One aspartate, set between an arginine and a valine, stands out on the valine-rich strands that make up this site on the chemotaxis protein CheW. The binder is a nanobody, numbered sequentially along its chain. All structures and binding outcomes here are model predictions, and none comes from an assay.

Target sequence: MPLDTATRTPQANTSLPPDAVEGDGGQVFVTLTLADQLCGIPVLGVRDVLAEQTITRIPLAPPEIAGSLNLRGRIVTAIDLRRRLRLPPAPAGARRMSVVAEQAGELYALLVDQVAEVMRLDPAQFERNPPTLASAWAEYSQGIYRLETRLLVVLDTARLLAIGAAA

Starting nanobody: EVQLVESGGGLVQPGGSLRLSCAASGSSFIALYMAWYRQAPGKGRELVAGIFRGGVTNYADSVKGRFTISRDNAKNTLYLQMNSLRPEDTAVYYCAFLARLPGSPPWKEYWGQGTLVTVSS

In silico complex, binder last:
């Protein structure tokens, strides 16, 4: 269930609607990967998820700005999250996806390696960054979820988009 | 209000094919994500395939290469083409949309009532 946790709903699909009982307002994430790290971005600010797009370079832009792309007639700034997080560059020729996020009325395309799914996670299971989280990740992580086989790092979208603010 | 209705389920032999559809009715909406889930007897509900508004898809490993998800944004209809069906694909299949109504708050999830797929010789 993309909008529910991986937790099973009560059985008995005989007389009850499958979604009649929602517990609390769990938080919903678009999940994605960056250098094999599973990450989540809260869906609240997400407006779209795109396959590889043609990106037009912007001269003199900071290295984290990959350029711009056209989303249904609207120009959207593309941000290279591998560069923003100081990760190794993507392999040559790698096709990357975008998560389109809105902040302060502007759209930004966050370039990621792959988008996986939409996932609802229980806020009670949210944890602060572990001390072992590498400092590059810790700067942009709001915390983690421990999934059955992996850690999911919740990215701070606002901080990712604040390019140049720290200068 | 958005109501989702699945169709296309039924009994099929191993190796066969089915095409599921999920039609939406009610108010106009924008769907960020549409997905198929399934639930076999005695098991939890699991993701089968999903598709974002921009066309990005994801598949469970168990169905990759055999199932194809698609959506028609003009009709707000979701499809699942299921080929090379196996007995372990037997389940109730549910469609789910993560969608927003005009003038509405954040994305909300909507679920169909399910359609039974039985793969048996």
């Amino acid at each position: 269930m993309p909008l529910d946790t991986a937790t099973r709903t009560p059985q008995a699909n005989t007389s009850l609607p499958p979604d009649a009982v929602e517990g609390d307002g769990g938080q919903v994430f678009v999940t994605l990967t960056l250098a094999d790290q599973l990450c989540g971005i809260p869906v609240l600010g997400v407006r779209d998820v795109l396959a590889e797009q043609t990106i037009t370079r912007i001269p003199l832009a900071p290295p984290e700005i990959a350029g711009s792309l056209n989303l249904r007639g609207r120009i959207v700034t593309a941000i290279d999250l591998r560069r923003r997080l100081r990760l190794p560059p993507a392999p040559a020729g790698a096709r990357r996806m975008s998560v389109v996020a809105e902040q302060a009325g502007e759209l930004y395309a966050l370039l990621v390696d792959q988008v996986a799914e939409v996932m609802r996670l229980d806020p009670a299971q949210f944890e602060r960054n572990p001390p072992t989280l590498a400092s590059a990740w810790a700067e942009y992580s709001q915390g983690i979820y421990r999934l059955e086989t992996r850690l999911l790092v919740v990215l701070d979208t606002a901080r990712l988009l604040a390019i140049g603010a720290a200068a | 209000e958005v109501q989702l209705v699945e169709s296309g389920g039924g009994l099929v032999q191993p190796g066969g094919s089915l095409r599921l559809s999920c039609a939406a009715s009610g108010s106009s909406f924008i769907a960020l994500y549409m997905a198929w889930y399934r639930q076999a007897p005695g098991k939890g509900r699991e993701l089968v395939a999903g598709i974002f508004r921009g066309g990005v898809t994801n598949y469970a490993d168990s169905v990759k290469g055999r199932f194809t998800i698609s959506r028609d944004n003009a009709k707000n209809t979701l499809y699942l083409q299921m080929n090379s069906l196996r007995p372990e694909d037997t389940a109730v299949y549910y469609c789910a949309f993560l969608a927003r109504l005009p003038g509405s708050p954040p994305w909300k999830e909507y679920w169909g009532q399910g359609t039974l797929v039985t793969v048996s010789s």

That aspartate is CheW D48. Each design adds swaps to the incumbent, the best nanobody so far.

## Design 1: positions 55 and 98

G55->A changes a CDR2 residue that grazes CheW V49, and L98->D a CDR3 residue that brushes CheW V43 and V118. From what the model says, the pair likely diminishes binding sharply, so the start stays. No reliable pose emerges. A carboxylate beside valines may be costly, though its effect is not isolated.

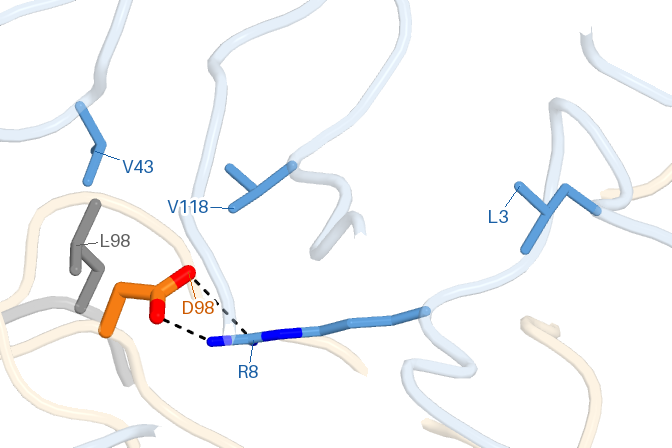
L98->D, with the old side chain gray, the new one orange, and CheW residues including V43 and V118 blue. The close-ups each come from a single predicted structure, whose polar contacts are dashed; the text follows the consensus of the predictions, so the two can differ.

## Design 2: positions 32 and 97

L32->P replaces a CDR1 leucine resting on CheW V46 and D48, while F97->G removes a ring with no stable target contact. Our model suggests that this greatly hinders recognition. The nanobody cannot be placed confidently, perhaps because proline and glycine disturb its loop shapes.

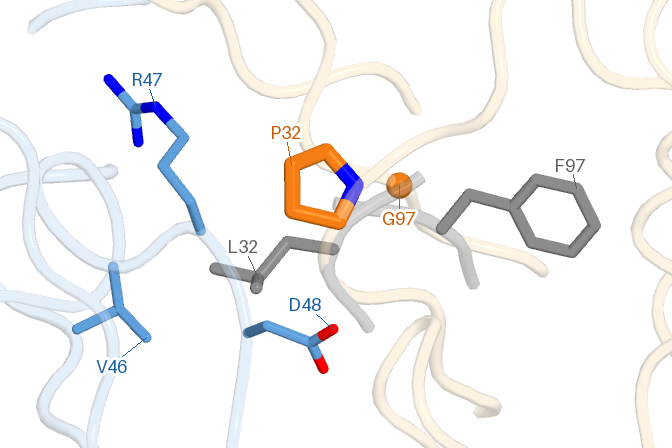
L32->P and F97->G with CheW V46, R47 and D48.

## Design 3: positions 33, 52, 54 and 98

The swaps are Y33->T, F52->K, G54->A and L98->M. Y33 lies against CheW V118, F52 covers CheW V30, V49, V115 and V118, the G54 backbone hydrogen-bonds to CheW D48, and L98 makes only glancing contact. Binding is expected to fall far below the incumbent's. There is no trustworthy pose, and a lysine charge among the valines is one plausible cause.

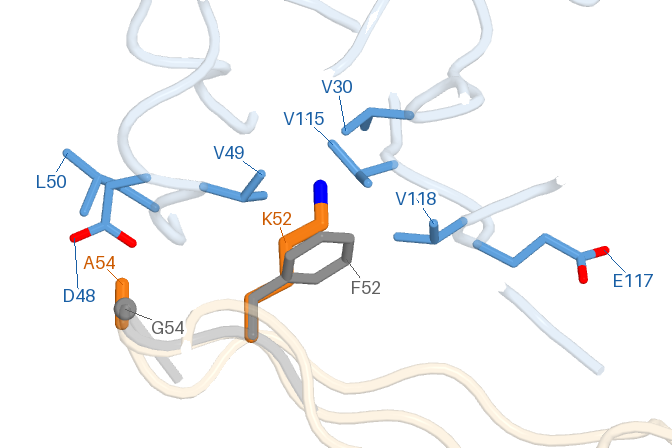
F52->K and G54->A laid onto the earlier pose, with CheW V30, D48, V49, V115 and V118.

## Design 4: positions 32, 53, 98 and 106

This design combines L32->F, R53->Y, L98->R and P106->L. L32 and R53 both touch CheW D48, L98 skims two target valines, and P106 rests on CheW L44. The model says binding likely weakens, leaving the incumbent in place.

In a shifted pose, F32 adds CheW V30, but Y53 has no lasting contact and L106 only grazes CheW G23. R98 meets CheW V28 near the positive CheW R120. Nanobody F52 loses CheW V30, and nanobody W107 loses its bond to the CheW V46 backbone. These losses and the repulsion may outweigh the gains.

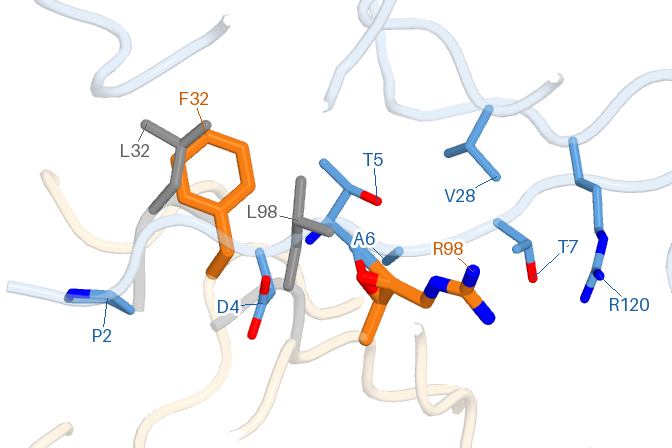
L32->F and L98->R with CheW V28, R120 and N-terminal residues.

## Design 5: positions 32, 97, 106 and 110

L32->H and P106->E alter residues touching CheW V46, D48 and L44, while F97->A and Y110->F alter residues without firm contacts. Our model suggests much poorer recognition. With no dependable pose, contacts cannot identify the cause.

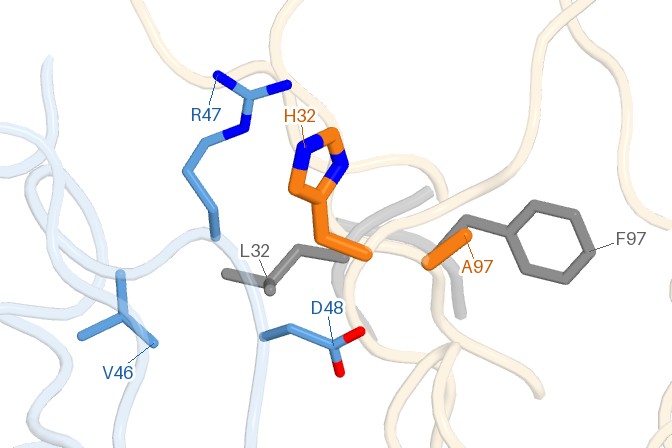
L32->H and F97->A with CheW V46, R47 and D48.

## Design 6: positions 52, 53, 54 and 58

F52->N, R53->T, G54->N and N58->I rework CDR2. F52 covers the target's valine patch, R53 and G54 engage CheW D48, and N58 lies on CheW A116 and E117. Binding is expected to drop steeply relative to the incumbent. The model finds no convincing placement, possibly in part because asparagine cannot cover the valines as a ring does.

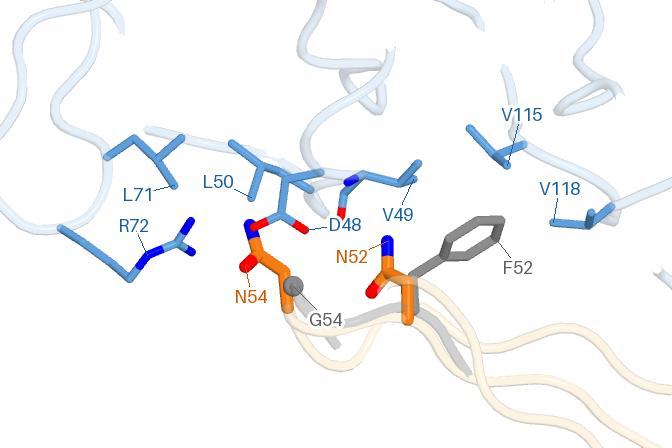
F52->N and G54->N laid onto the earlier pose, with CheW D48, V49, V115 and V118.

## Design 7: positions 53 and 109

R53->D reverses a charge that touches CheW D48 and lies near CheW R72. E109->W replaces the salt-bridge partner of CheW R120. By the model's account, binding likely diminishes. The pose moves, W109 reaches CheW V118, and D53 sits near CheW D48. Acid facing acid and the missing salt bridge are both plausible costs.

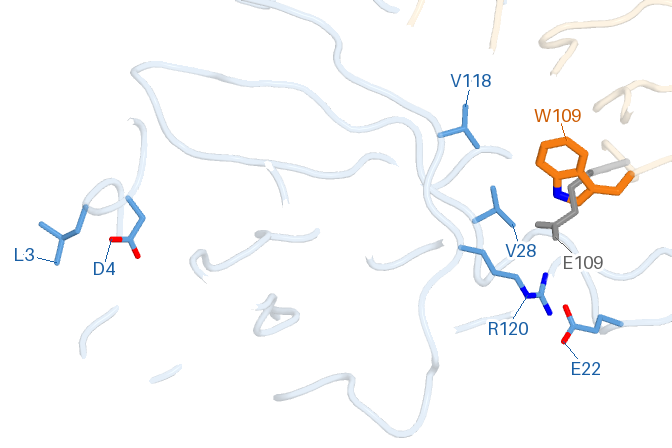
E109->W with CheW V28, V118 and R120.

## Design 8: positions 33 and 97

Y33->D replaces the ring on CheW V118, and F97->W enlarges one with no steady partner. Our model suggests that recognition suffers badly. No credible pose results, and an acid may be a poor neighbour for that valine.

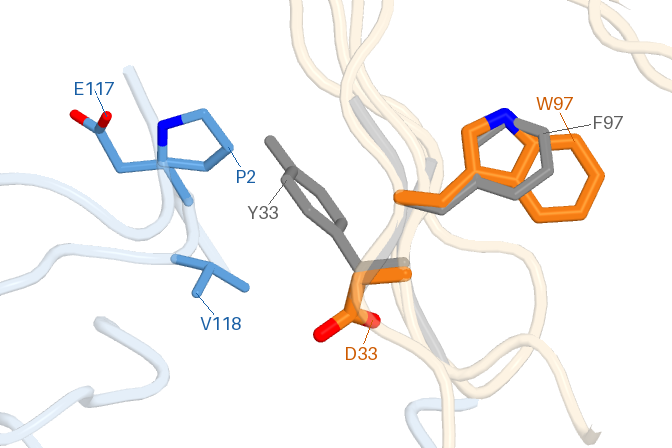
Y33->D and F97->W laid onto the earlier pose, with CheW E117 and V118.

## Design 9: positions 33 and 56

Y33->V shrinks the side chain on CheW V118. V56->K replaces a valine nestled against CheW V49, L50, A51 and M97. A large decrease in binding is expected. The pose is unresolved, but lost ring surface or a charge in nonpolar surroundings could be responsible.

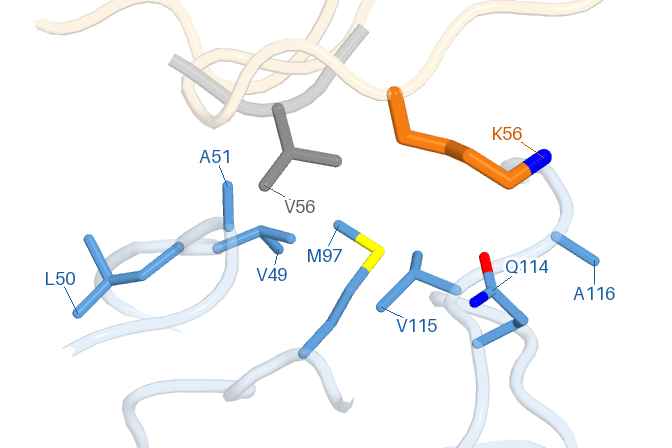
V56->K with CheW V49, L50, A51 and M97.

## Design 10: positions 33 and 52

Y33->F removes the hydroxyl from the ring on CheW V118, and F52->K replaces the ring over the valine patch. The model says binding is likely far weaker, so the start remains the incumbent. Again no pose is reliable. The lysine, shared with design 3, is the likelier cause because the other swap is conservative.

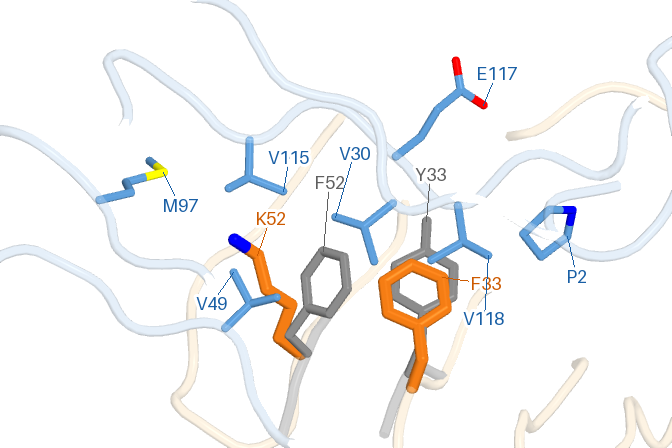
F52->K and Y33->F laid onto the earlier pose, with CheW V30, V49, V115 and V118.

## Design 11: positions 54 and 106

G54->S adds a side chain where the backbone bonds to CheW D48, and P106->R replaces the proline on CheW L44. Our model suggests that the pair enhances recognition, and both swaps carry forward.

As the pose adjusts, S54 hydrogen-bonds to the CheW V49 backbone and touches CheW L50. R106 holds no stable contact, and nanobody R53 leaves CheW D48. A small hydroxyl suits an exposed strand backbone, which may explain the gain, though serine is not tested alone.

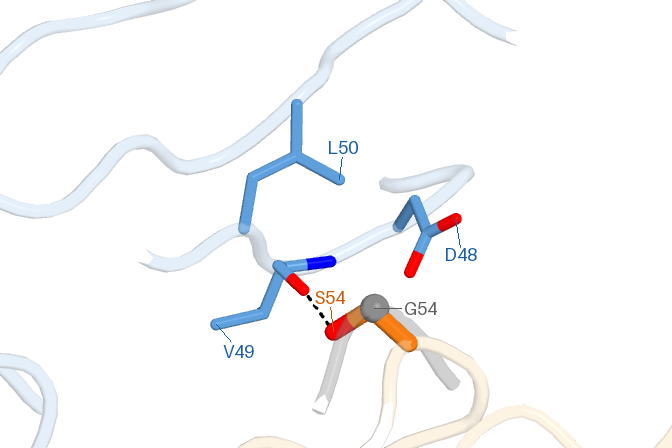
G54->S with CheW D48, V49 and L50.

## Design 12: positions 33 and 98

Y33->W enlarges the ring on CheW V118, and L98->T shortens a residue now resting on CheW V28 and V43. Binding is expected to increase, making this the incumbent.

The nanobody resettles with W33 across CheW E117 and V118, and T98 on the latter. Nanobody F52 gains CheW A116 and E117, while nanobody N58 loses that glutamate. Broader coverage of this strand probably helps, with credit going to the pair.

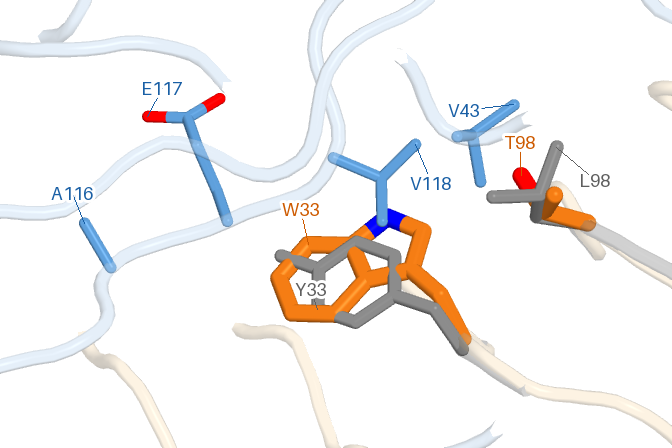
Y33->W and L98->T with CheW V43, A116, E117 and V118, the old binder laid onto the new pose.

## Design 13: positions 54 and 58

S54->K and N58->W replace residues hydrogen-bonded to the backbones of CheW V49 and A116, respectively. From what the model says, binding likely falls sharply, and neither is kept.

Both bonds disappear. W58 still touches CheW A116, and K54 lies on CheW D48 and L50, near the positive CheW R72. A new salt bridge from nanobody R53 to CheW D48 apparently cannot compensate.

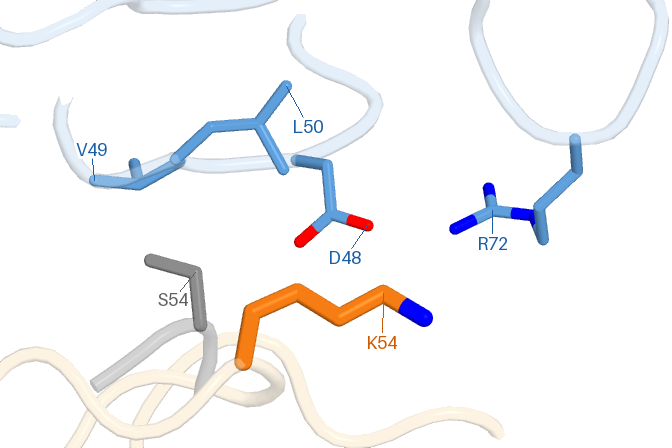
S54->K with CheW D48, V49, L50 and R72.

## Design 14: positions 106 and 109

R106->N changes a residue grazing CheW G23, and E109->A removes the acid paired with CheW R120. Our model suggests that recognition is about unchanged, so the incumbent stays.

N106 brushes CheW L44, A109 meets CheW P18 and D19, and nanobody Y37 and W111 pick up CheW P17. These contacts may offset losing the salt bridge and nanobody T98's contact with CheW V118.

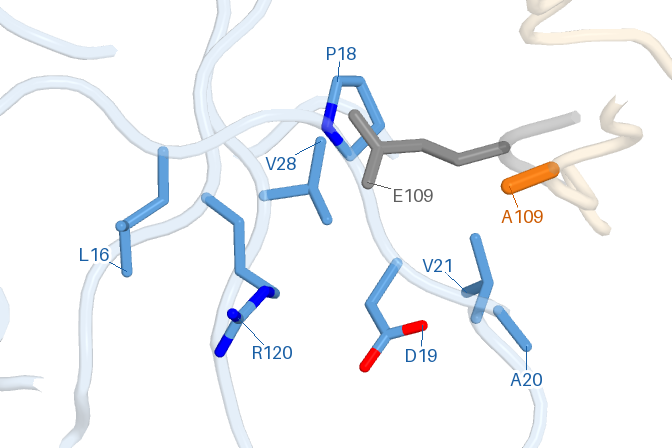
E109->A with CheW P18, D19 and R120.

## Design 15: positions 34, 52, 102 and 106

The swaps are M34->Q, F52->W, P102->V and R106->Q. F52 spans the valine patch plus CheW A116 and E117, while the others have little or no target contact. Binding is expected to rise above the incumbent's, and all four are kept.

In the shifted pose, W52 retains those partners except CheW A116, and the other new residues make no steady contact. Nanobody Y37 hydrogen-bonds to CheW E117. Nanobody R53 bonds to the CheW R47 backbone and regains CheW D48, while nanobody V56 loses CheW M97. The larger ring may drive this reseating, but no design isolates it.

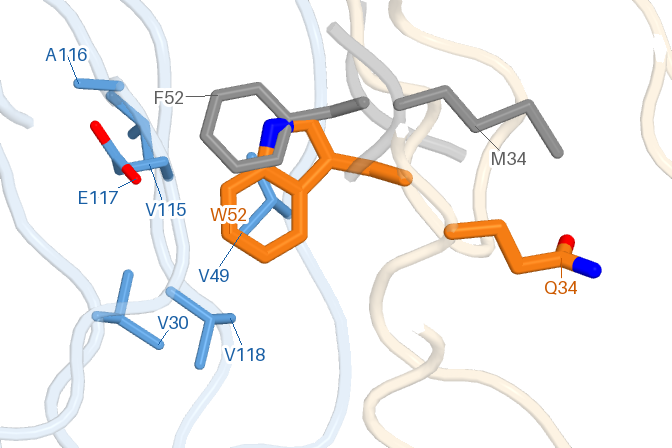
F52->W and M34->Q with CheW V30, V49, V115, E117 and V118.

## Design 16: positions 53 and 54

R53->E and S54->F replace residues that together hydrogen-bond along CheW R47, D48 and V49. The model says binding likely diminishes greatly, and the incumbent holds.

E53 sits near the like-charged CheW D48, and F54 leans on CheW V49 and L50 without serine's bonds. The pose moves, breaking nanobody Y37's bond to CheW E117. Repulsion and added bulk probably disrupt the fit along the strand.

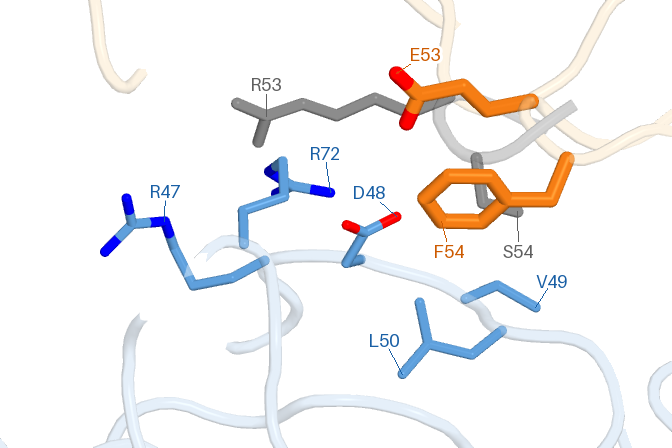
S54->F and R53->E with CheW R47, D48, V49, L50 and R72.

## What CheW wants from a binder

Design 15 is the overall best, with a confident modelled interface and far better predicted binding than the start. It carries Y33->W, M34->Q, F52->W, G54->S, L98->T, P102->V and P106->Q.

Final nanobody: EVQLVESGGGLVQPGGSLRLSCAASGSSFIALWQAWYRQAPGKGRELVAGIWRSGVTNYADSVKGRFTISRDNAKNTLYLQMNSLRPEDTAVYYCAFTARLVGSPQWKEYWGQGTLVTVSS

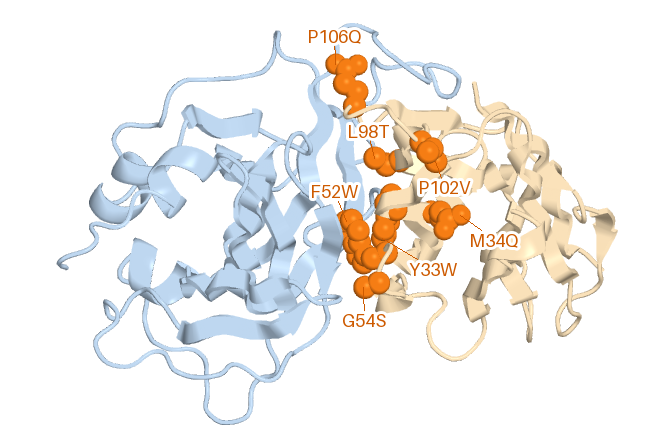
The final complex, with CheW pale blue, the nanobody pale orange and side chains that differ from the start as orange spheres.

The predictions favor large aromatics at nanobody positions 33 and 52, covering CheW's valine patch and E117, with nonpolar support from nanobody L32, V56 and W107. They also favor hydrogen bonds to the target's strand backbones from nanobody R53, a small S54, N58 and framework Y37. Nanobody T98 fits against CheW V118. Position 106 needs no steady contact, and the salt bridge from nanobody E109 appears replaceable when other contacts form.

Because swaps always come in groups, the cautions are inferences. The predictions disfavor charges at nanobody positions 33, 52, 56 and 98, bulk at 54, and an acid at 53 facing CheW D48.